The target was a transcriptional regulator of the HxlR family, with this sequence: MDQGTPDDEGREDCAPRRILEIFAVKWTSMALHTLHARLGGCARAGVLHRSLPGISKKMLNQTLREMEASGLIARRVRDTRPPAVEYRVTPLGARFVEPLEMLYDWARANSDALDALQPRPTSRRRQPSASLAPPRALADHGDHSIG

The starting design was a minibinder of 81 residues: SSKGLTKEERKTLKDLRKSFLDLMRRIAKVATETLRDLIDAYAAGIDPEFIARFIKIYIGIVSGIFDILIDILDSLNEALS

A model of the two together, with the target as the first chain:
């Protein structure tokens, strides 16, 4: 039972603090990028949760609170029925993801050349370099589905 | 195999590596400029606890990105070796 917890308190994978910081920083960067690049800069927590496979609701809520406290996003109450809470990327938040966006943009611009580099998967089809590009843009595989 | 590359594939990889090194330089420049701006804000007393948190988060993001960049560069160099 106690060993079923992924993050055993008595265990050290790295330095204990580093594990928590890496996890929080990873989700911060992924959530911020997802908000900025995929969701138009603004979304409700539920939408963001569905767009971030693997994050728990608890971890997402913690991540959003920290991002808001850090000024990377701003909380916005929409005048709807019922009232909706949305999170919007701030100008500072957009600046924080800029290095990651530059990498993604480069990978997209060079996807053909990157495919020539990669050992082919079983299908031997062109793929946006799965070794570098996060999975977000793999929808391009639909362009040459078998049908 | 890295030695099975055609002349054109090798040129493409060399051009890709050159472009990638330029990307690494540009990312480092952007990160340095942002960190400088944050440090200046901290030194100016603009909410220093808040800015220190920004700096910590930004360093984490940039560090993770550079881990990825180094892996990519290693792959390019191995392919061209």
């Amino acid at each position: 039972m106690d060993q079923g917890t992924p993050d055993d308190e008595g265990r050290e994978d790295c330095a204990p603090r580093r594990i928590l910081e890496i996890f929080a920083v990873k989700w911060t960067s992924m959530a911020l990028h997802t908000l900025h690049a995929r969701l138009g800069g603004c979304a409700r927590a539920g939408v963001l949760h569905r767009s971030l496979p693997g994050i728990s609701k608890k971890m997402l809520n913690q991540t959003l609170r920290e991002m808001e406290a850090s000024g990377l996003i701003a909380r916005r109450v929409r005048d709807t029925r019922p009232p909706a809470v949305e999170y919007r990327v701030t100008p500072l938040g957009a600046r924080f993801v800029e290095p990651l966006e530059m990498l993604y943009d480069w990978a997209r611009a060079n996807s053909d050349a990157l495919d020539a580099l990669q050992p082919r998967p079983t299908s031997r089809r062109r793929q946006p370099s799965a070794s570098l590009a996060p999975p977000r843009a793999l929808a391009d595989h639909g362009d040459h589905s078998i049908g | 195999s890295s030695k099975g590359l055609t002349k054109e594939e090798r040129k493409t990889l060399k051009d890709l590596r050159k472009s990638f090194l330029d990307l690494m330089r540009r990312i480092a420049k952007v990160a340095t400029e942002t960190l400088r701006d944050l440090i200046d804000a901290y030194a100016a007393g603009i909410d220093p606890e808040f800015i220190a948190r920004f700096i910590k988060i930004y360093i984490g993001i940039v560090s993770g990105i550079f881990d990825i960049l180094i892996d990519i560069l290693d792959s390019l160099n191995e392919a061209l070796s």

The site was a largely helical, hydrophobic surface. Binder helix 1 ran from the target's Leu117 past Trp106 and Met102 to Arg95, which formed a salt bridge with binder Asp37. Helix 2 ran back from the target's Ser70 across Phe96, Pro99 and Leu103. All structures were predicted, and every judgment of binding was computed from them rather than measured. Each candidate was made from the best design so far, the incumbent, and compared with it; swaps were carried forward only when the candidate ranked better.

The first candidate changed Phe54 to Ala in helix 2 and ranked better. The phenylalanine had rested against the target's Leu92 and Phe96, whereas alanine reached only Phe96. On helix 1, however, Thr34 now packed against target Phe96, and Asp37 against target Arg95. Removing the ring may have let the neighboring helix settle closer. This candidate became the incumbent.

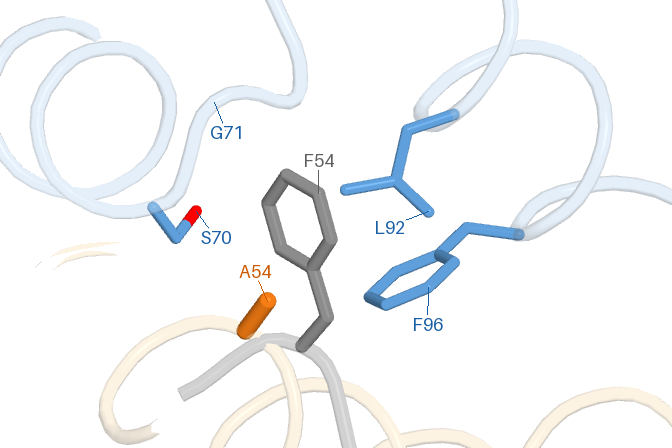
Phe54 to Ala, with the old side chain in gray, the new one in orange, and target residues Ser70, Gly71, Leu92 and Phe96 in blue. Each close-up shows one of several predicted models, with close polar atoms joined by dashes; only those that persist from model to model count as bonds in the text.

Swapping Ala79 to Met, near the end of helix 2, was predicted to be harmless. Alanine had made no consistent contact with the target, and the longer methionine only grazed its Leu117 in a shifted pose. The position was probably too peripheral for extra hydrophobic surface to matter.

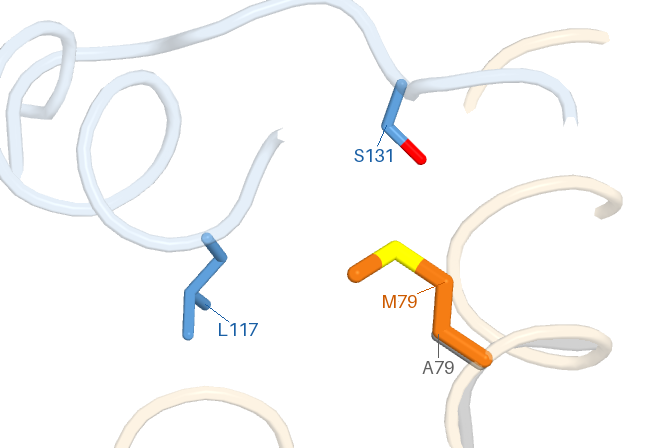
Ala79 to Met near target Leu117 and Ser131, with the old binder superimposed on the new pose.

Tyr58 to Asp, in helix 2, left the ranking about the same. Tyrosine had covered the target's Phe96 and Pro99, while aspartate kept only Phe96. A carboxylate is usually a poor partner for such nonpolar residues, but binder Ile27 picked up the contact with Pro99, which may have compensated.

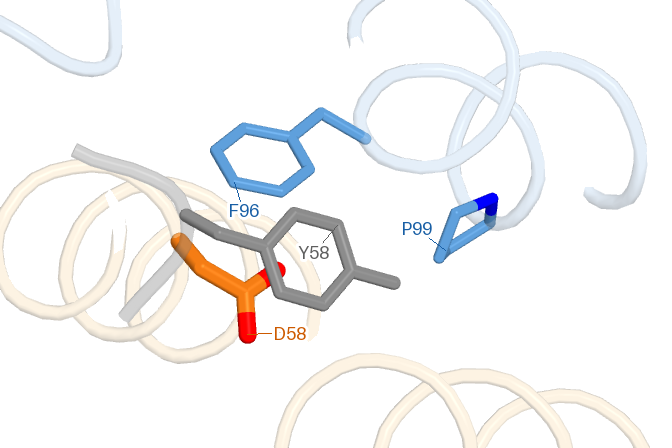
Tyr58 to Asp beside target Phe96 and Pro99.

The next candidate combined Val30 to Leu with Glu33 to Arg in helix 1, and it ranked level with the incumbent. Position 30 exchanged the target's Met102 for Glu98 and Pro99. Glu33 had only brushed target Arg95, and its replacement put a positive charge close to that positive side chain. The swaps could have offset each other, or each could have mattered little.

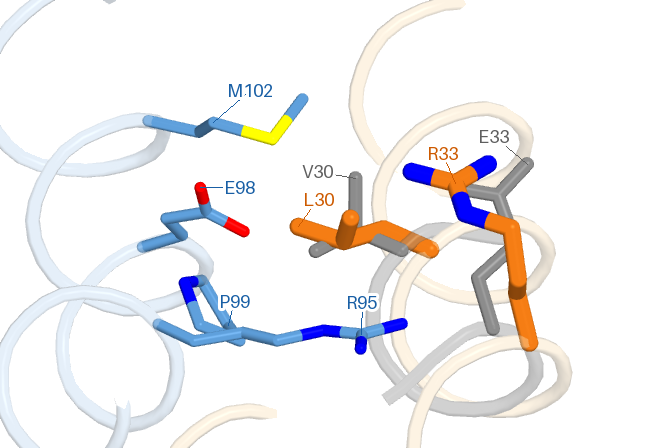
Val30 to Leu and Glu33 to Arg, with target Arg95, Glu98, Pro99 and Met102.

Changing Arg26 to Phe in helix 1 was neutral in the calculation. Both side chains made only glancing contact with target Met102. An aromatic ring can pair well with methionine, but this one apparently lay too far out to do so.

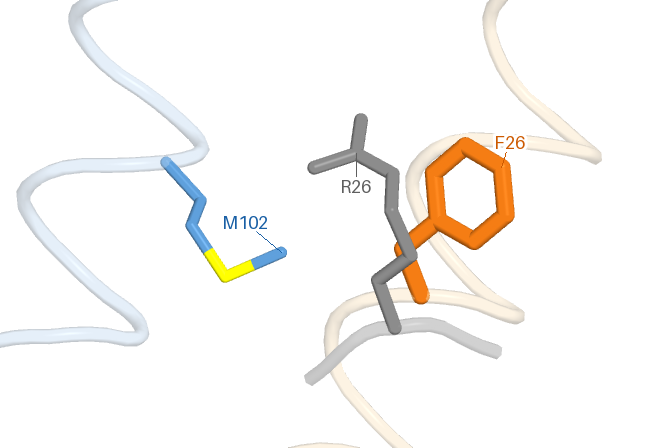
Arg26 to Phe near target Met102.

Tyr58 to Ile was predicted to weaken binding. Isoleucine held on to target Phe96 but not Pro99, and elsewhere packing was lost between binder Asp37 and target Arg95 and between binder Leu69 and target Leu103. Aspartate had also given up Pro99 without penalty, so the cost more likely came from this wider loosening, perhaps because a side chain branched so near the backbone fitted poorly. Tyr58 stayed.

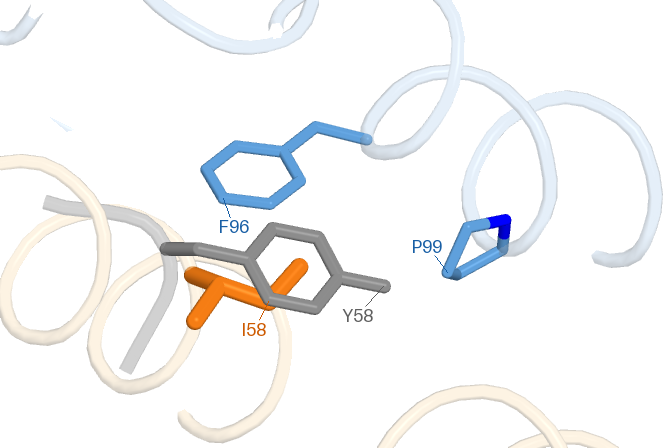
Tyr58 to Ile beside target Phe96 and Pro99.

The calculation disfavored Ala54 to Tyr. Where alanine had touched target Phe96, tyrosine lay against Ser70 and Leu92, and the pose shifted. Binder Ile57 and Ile68 gained contacts with target Ser70 and Lys26, respectively, but binder Asp37, Phe50 and Tyr58 lost their packing against Arg95, Ser70 and Pro99. Alanine had now outranked both aromatic residues, suggesting that there was little room here, and it was retained.

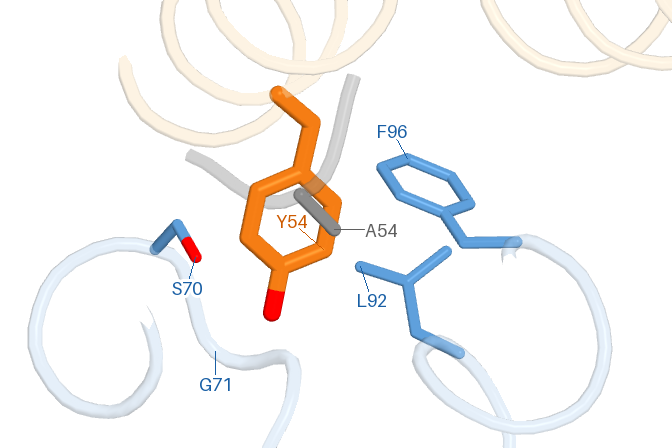
Ala54 to Tyr among target Ser70, Gly71, Leu92 and Phe96.

With Tyr58 to Leu, the candidate ranked about as well as the incumbent. Leucine kept target Phe96 and gave up Pro99. The binder shifted, its Leu69 losing target Leu103 while its Ile27 gained Pro99 and its Ile57 gained Leu72. In both tolerated replacements of Tyr58, Ile27 took over the proline contact, a possible reason why they fared differently from isoleucine.

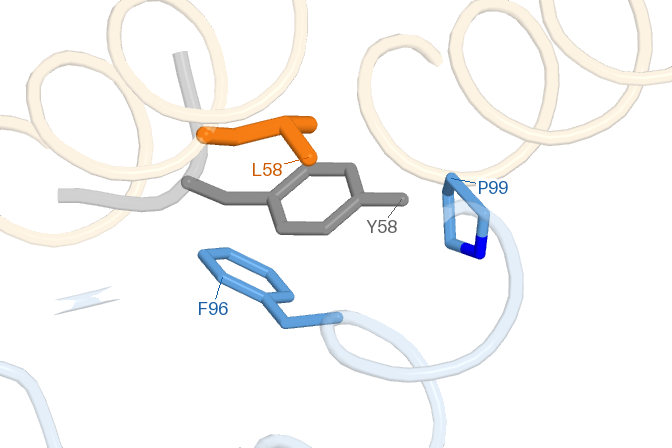
Tyr58 to Leu beside target Phe96 and Pro99.

Ile61 to Asn, in helix 2, made no appreciable difference to predicted binding. Isoleucine had lightly touched the target's Thr28, Ser29 and Phe96, and the asparagine amide formed a hydrogen bond to Ser29. Meanwhile binder Thr34 and Leu38 lost their packing against target Phe96, as did Asp37 against Arg95. The polar gain may have been balanced by these losses.

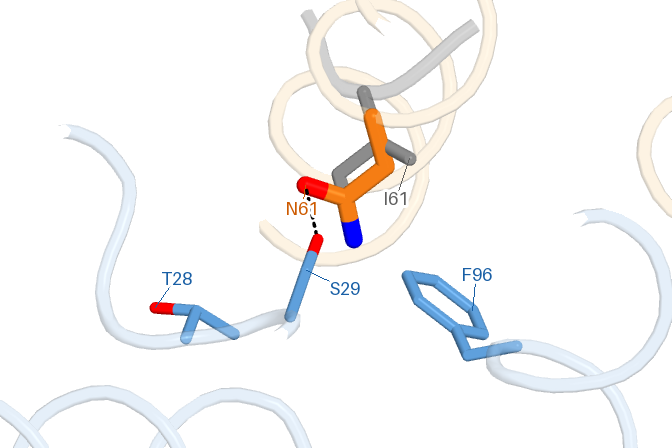
Ile61 to Asn with target Thr28, Ser29 and Phe96.

In helix 1, Phe20 to Trp was predicted to be harmless. The larger ring kept the contact with target Trp106 and added Leu103, and binder Glu9 reached target Leu117. Binder Leu69 lost its own contact with Leu103, however, so the added bulk seemed mainly to redistribute the packing.

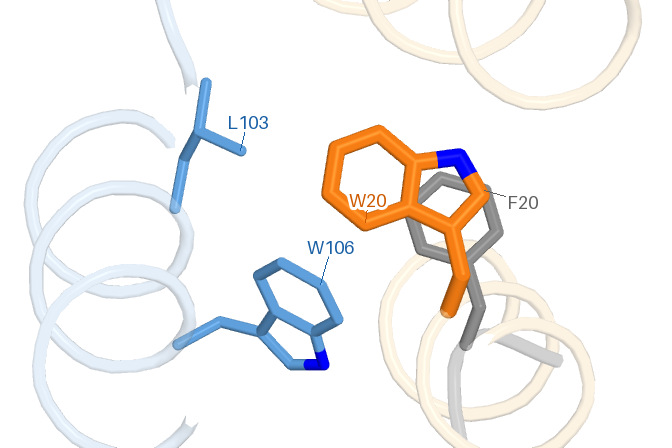
Phe20 to Trp beside target Leu103 and Trp106.

Further along helix 1, Thr34 to Gln was neither favored nor disfavored. Glutamine preserved both the hydrogen bond and the packing with target Arg95, though it lost Phe96. Either a hydroxyl or an amide could apparently serve as the arginine's polar partner.

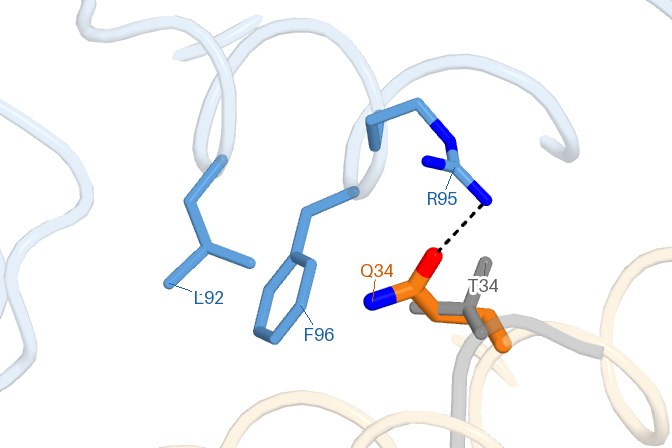
Thr34 to Gln with target Leu92, Arg95 and Phe96.

Phe50 to Thr and Ser75 to Ala, toward opposite ends of helix 2, were together predicted to strengthen binding. Phenylalanine had lain against the target's Ala69 and Ser70, and threonine kept only Ser70. Ser75 had lacked a stable contact, whereas alanine just reached target Leu117. Binder Ile57 also gained packing against target Leu72. A small polar residue may suit the surface around Ser70, and alanine generally stabilizes a helix better than serine, but neither swap was tested alone. Both passed into the new incumbent.

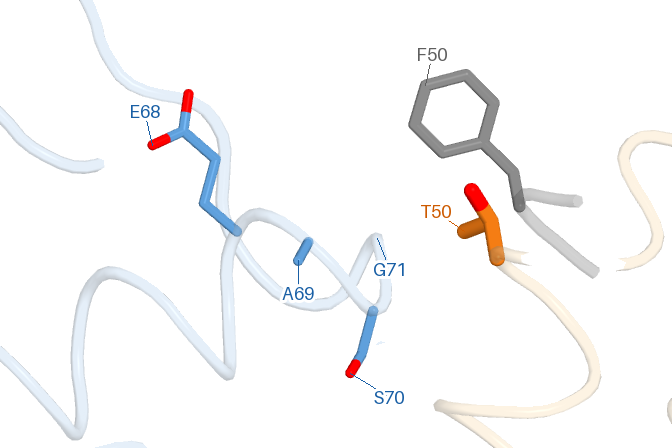
Phe50 to Thr near target Glu68, Ala69, Ser70 and Gly71.

Thr12 to Lys, early in helix 1, did not move the ranking appreciably. Threonine had only skimmed target Ala113, and lysine found no lasting partner, so there was probably little to lose.

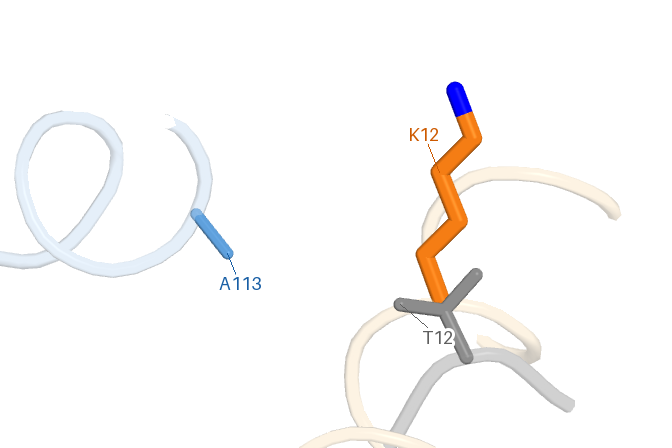
Thr12 to Lys near target Ala113.

Phe20 to Leu was favored by the calculation. Leucine packed against target Trp106 just as phenylalanine had, and the gains appeared on helix 2: Ile61 met target Leu100, Ile65 met Leu103, and Ile72 met Trp106. The smaller aliphatic side chain plausibly let that helix close onto the target in a way that neither phenylalanine nor tryptophan had allowed. Leu20 joined the incumbent.

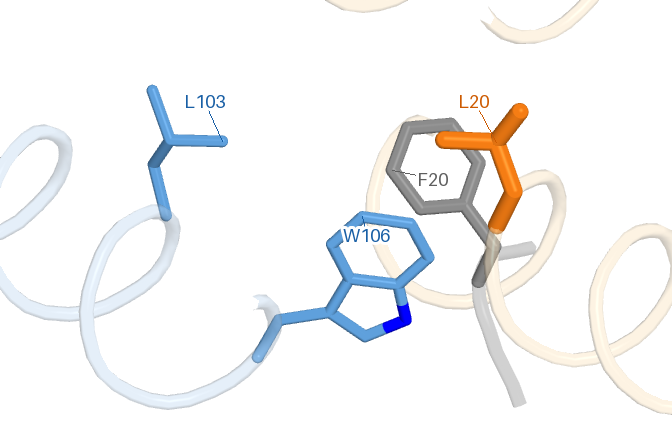
Phe20 to Leu beside target Leu103 and Trp106.

A candidate pairing Arg25 to Lys in helix 1 with Leu76 to Ile in helix 2 ranked about the same. Neither residue at position 25 engaged the target, and both at position 76 packed against its Leu117. Binder Leu16 lost target Leu114, but these conservative swaps otherwise preserved the interface.

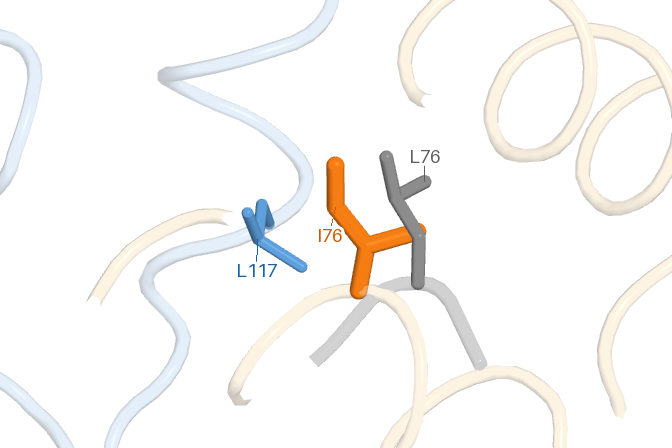
Leu76 to Ile beside target Leu117.

Changing Glu33 to Asp left predicted binding essentially unchanged. Both acids made only marginal contact with target Arg95, so shortening the side chain while keeping its charge probably altered little.

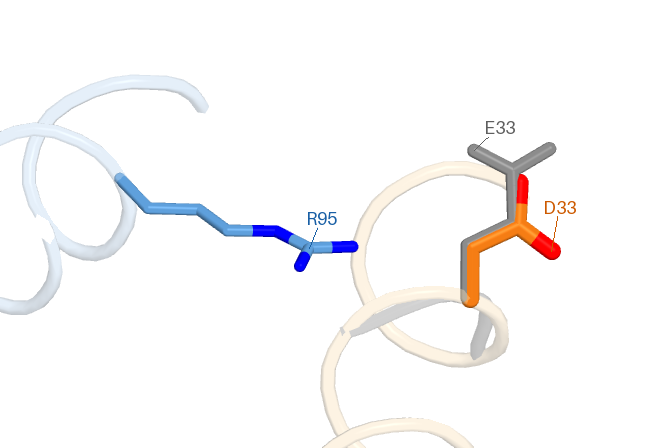
Glu33 to Asp near target Arg95, with the old binder superimposed on the new pose.

Leu23 to Asn in helix 1, together with Glu78 to Arg in helix 2, was predicted to be harmless. Leucine had spanned the target's Met102, Leu103 and Trp106, while asparagine kept only Trp106; position 78 had no persistent contact in either form. Binder Val30 lost target Glu98, but binder Ile61 gained Phe96 and Leu69 gained Trp106. That repacking may have made up for placing a polar group against a hydrophobic patch.

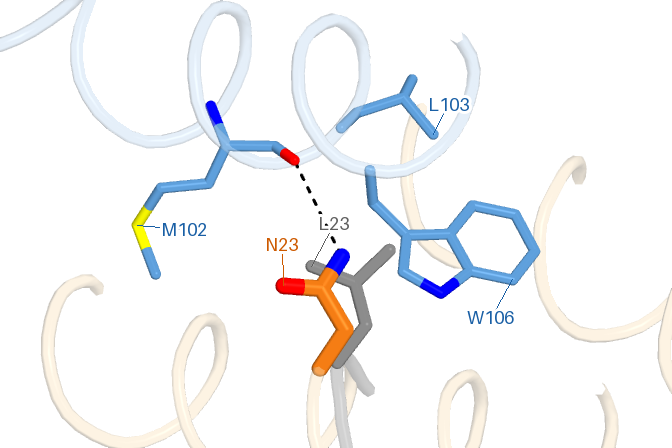
Leu23 to Asn with target Met102, Leu103 and Trp106.

Ile65 to Met, in helix 2, ranked alongside the incumbent. The flexible methionine covered the same target residues, Pro99, Leu100 and Leu103, although binder Val30 lost its contact with target Glu98. This patch seemed to accept either hydrophobic shape, and Ile65 stayed.

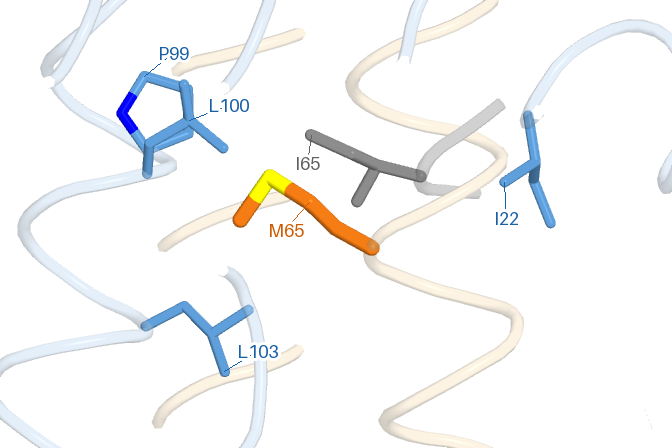
Ile65 to Met among target Ile22, Pro99, Leu100 and Leu103.

The best design overall carried Phe20 to Leu, Phe50 to Thr, Phe54 to Ala and Ser75 to Ala. It ranked far better than the start, and its interface was predicted with confidence. Its sequence was: SSKGLTKEERKTLKDLRKSLLDLMRRIAKVATETLRDLIDAYAAGIDPETIARAIKIYIGIVSGIFDILIDILDALNEALS

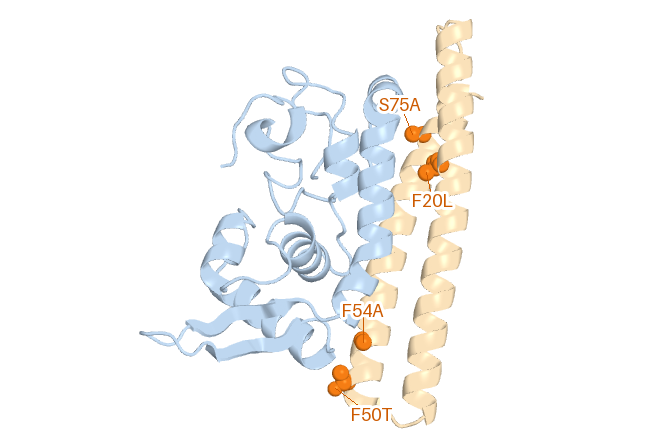
The final complex, with the target in pale blue, the binder in pale orange, and side chains that differ from the start as orange spheres.

Against this target, the predictions favored two helices presenting a mostly aliphatic face. On helix 1, Leu16, Leu20, Leu23, Ile27 and Val30 covered the region around target Trp106 and Met102. On helix 2, Ile57 and Tyr58 met target Phe96, while Ile61, Ile65, Leu69 and Ile72 continued across Leu100, Leu103 and Trp106, and Ala75 and Leu76 reached Leu117. Polar contacts flanked this strip: binder Ser19 hydrogen-bonded to target Trp106, and target Arg95 was held by Asp37 and a hydrogen-bonding residue at binder position 34.

The clearest predicted preferences concerned size: alanine at binder position 54, leucine at 20, and threonine at 50 in combination with alanine at 75. The choices to avoid were an aromatic ring at 54 and isoleucine at 58. Polar residues were tolerated at 23, 58 and 61 in separate candidates but brought no advantage, nor did swaps at the rim. Each gain came in a candidate that replaced a phenylalanine with something smaller and made new contacts elsewhere, suggesting that the calculation favored side chains compact enough for both helices to lie close to the target.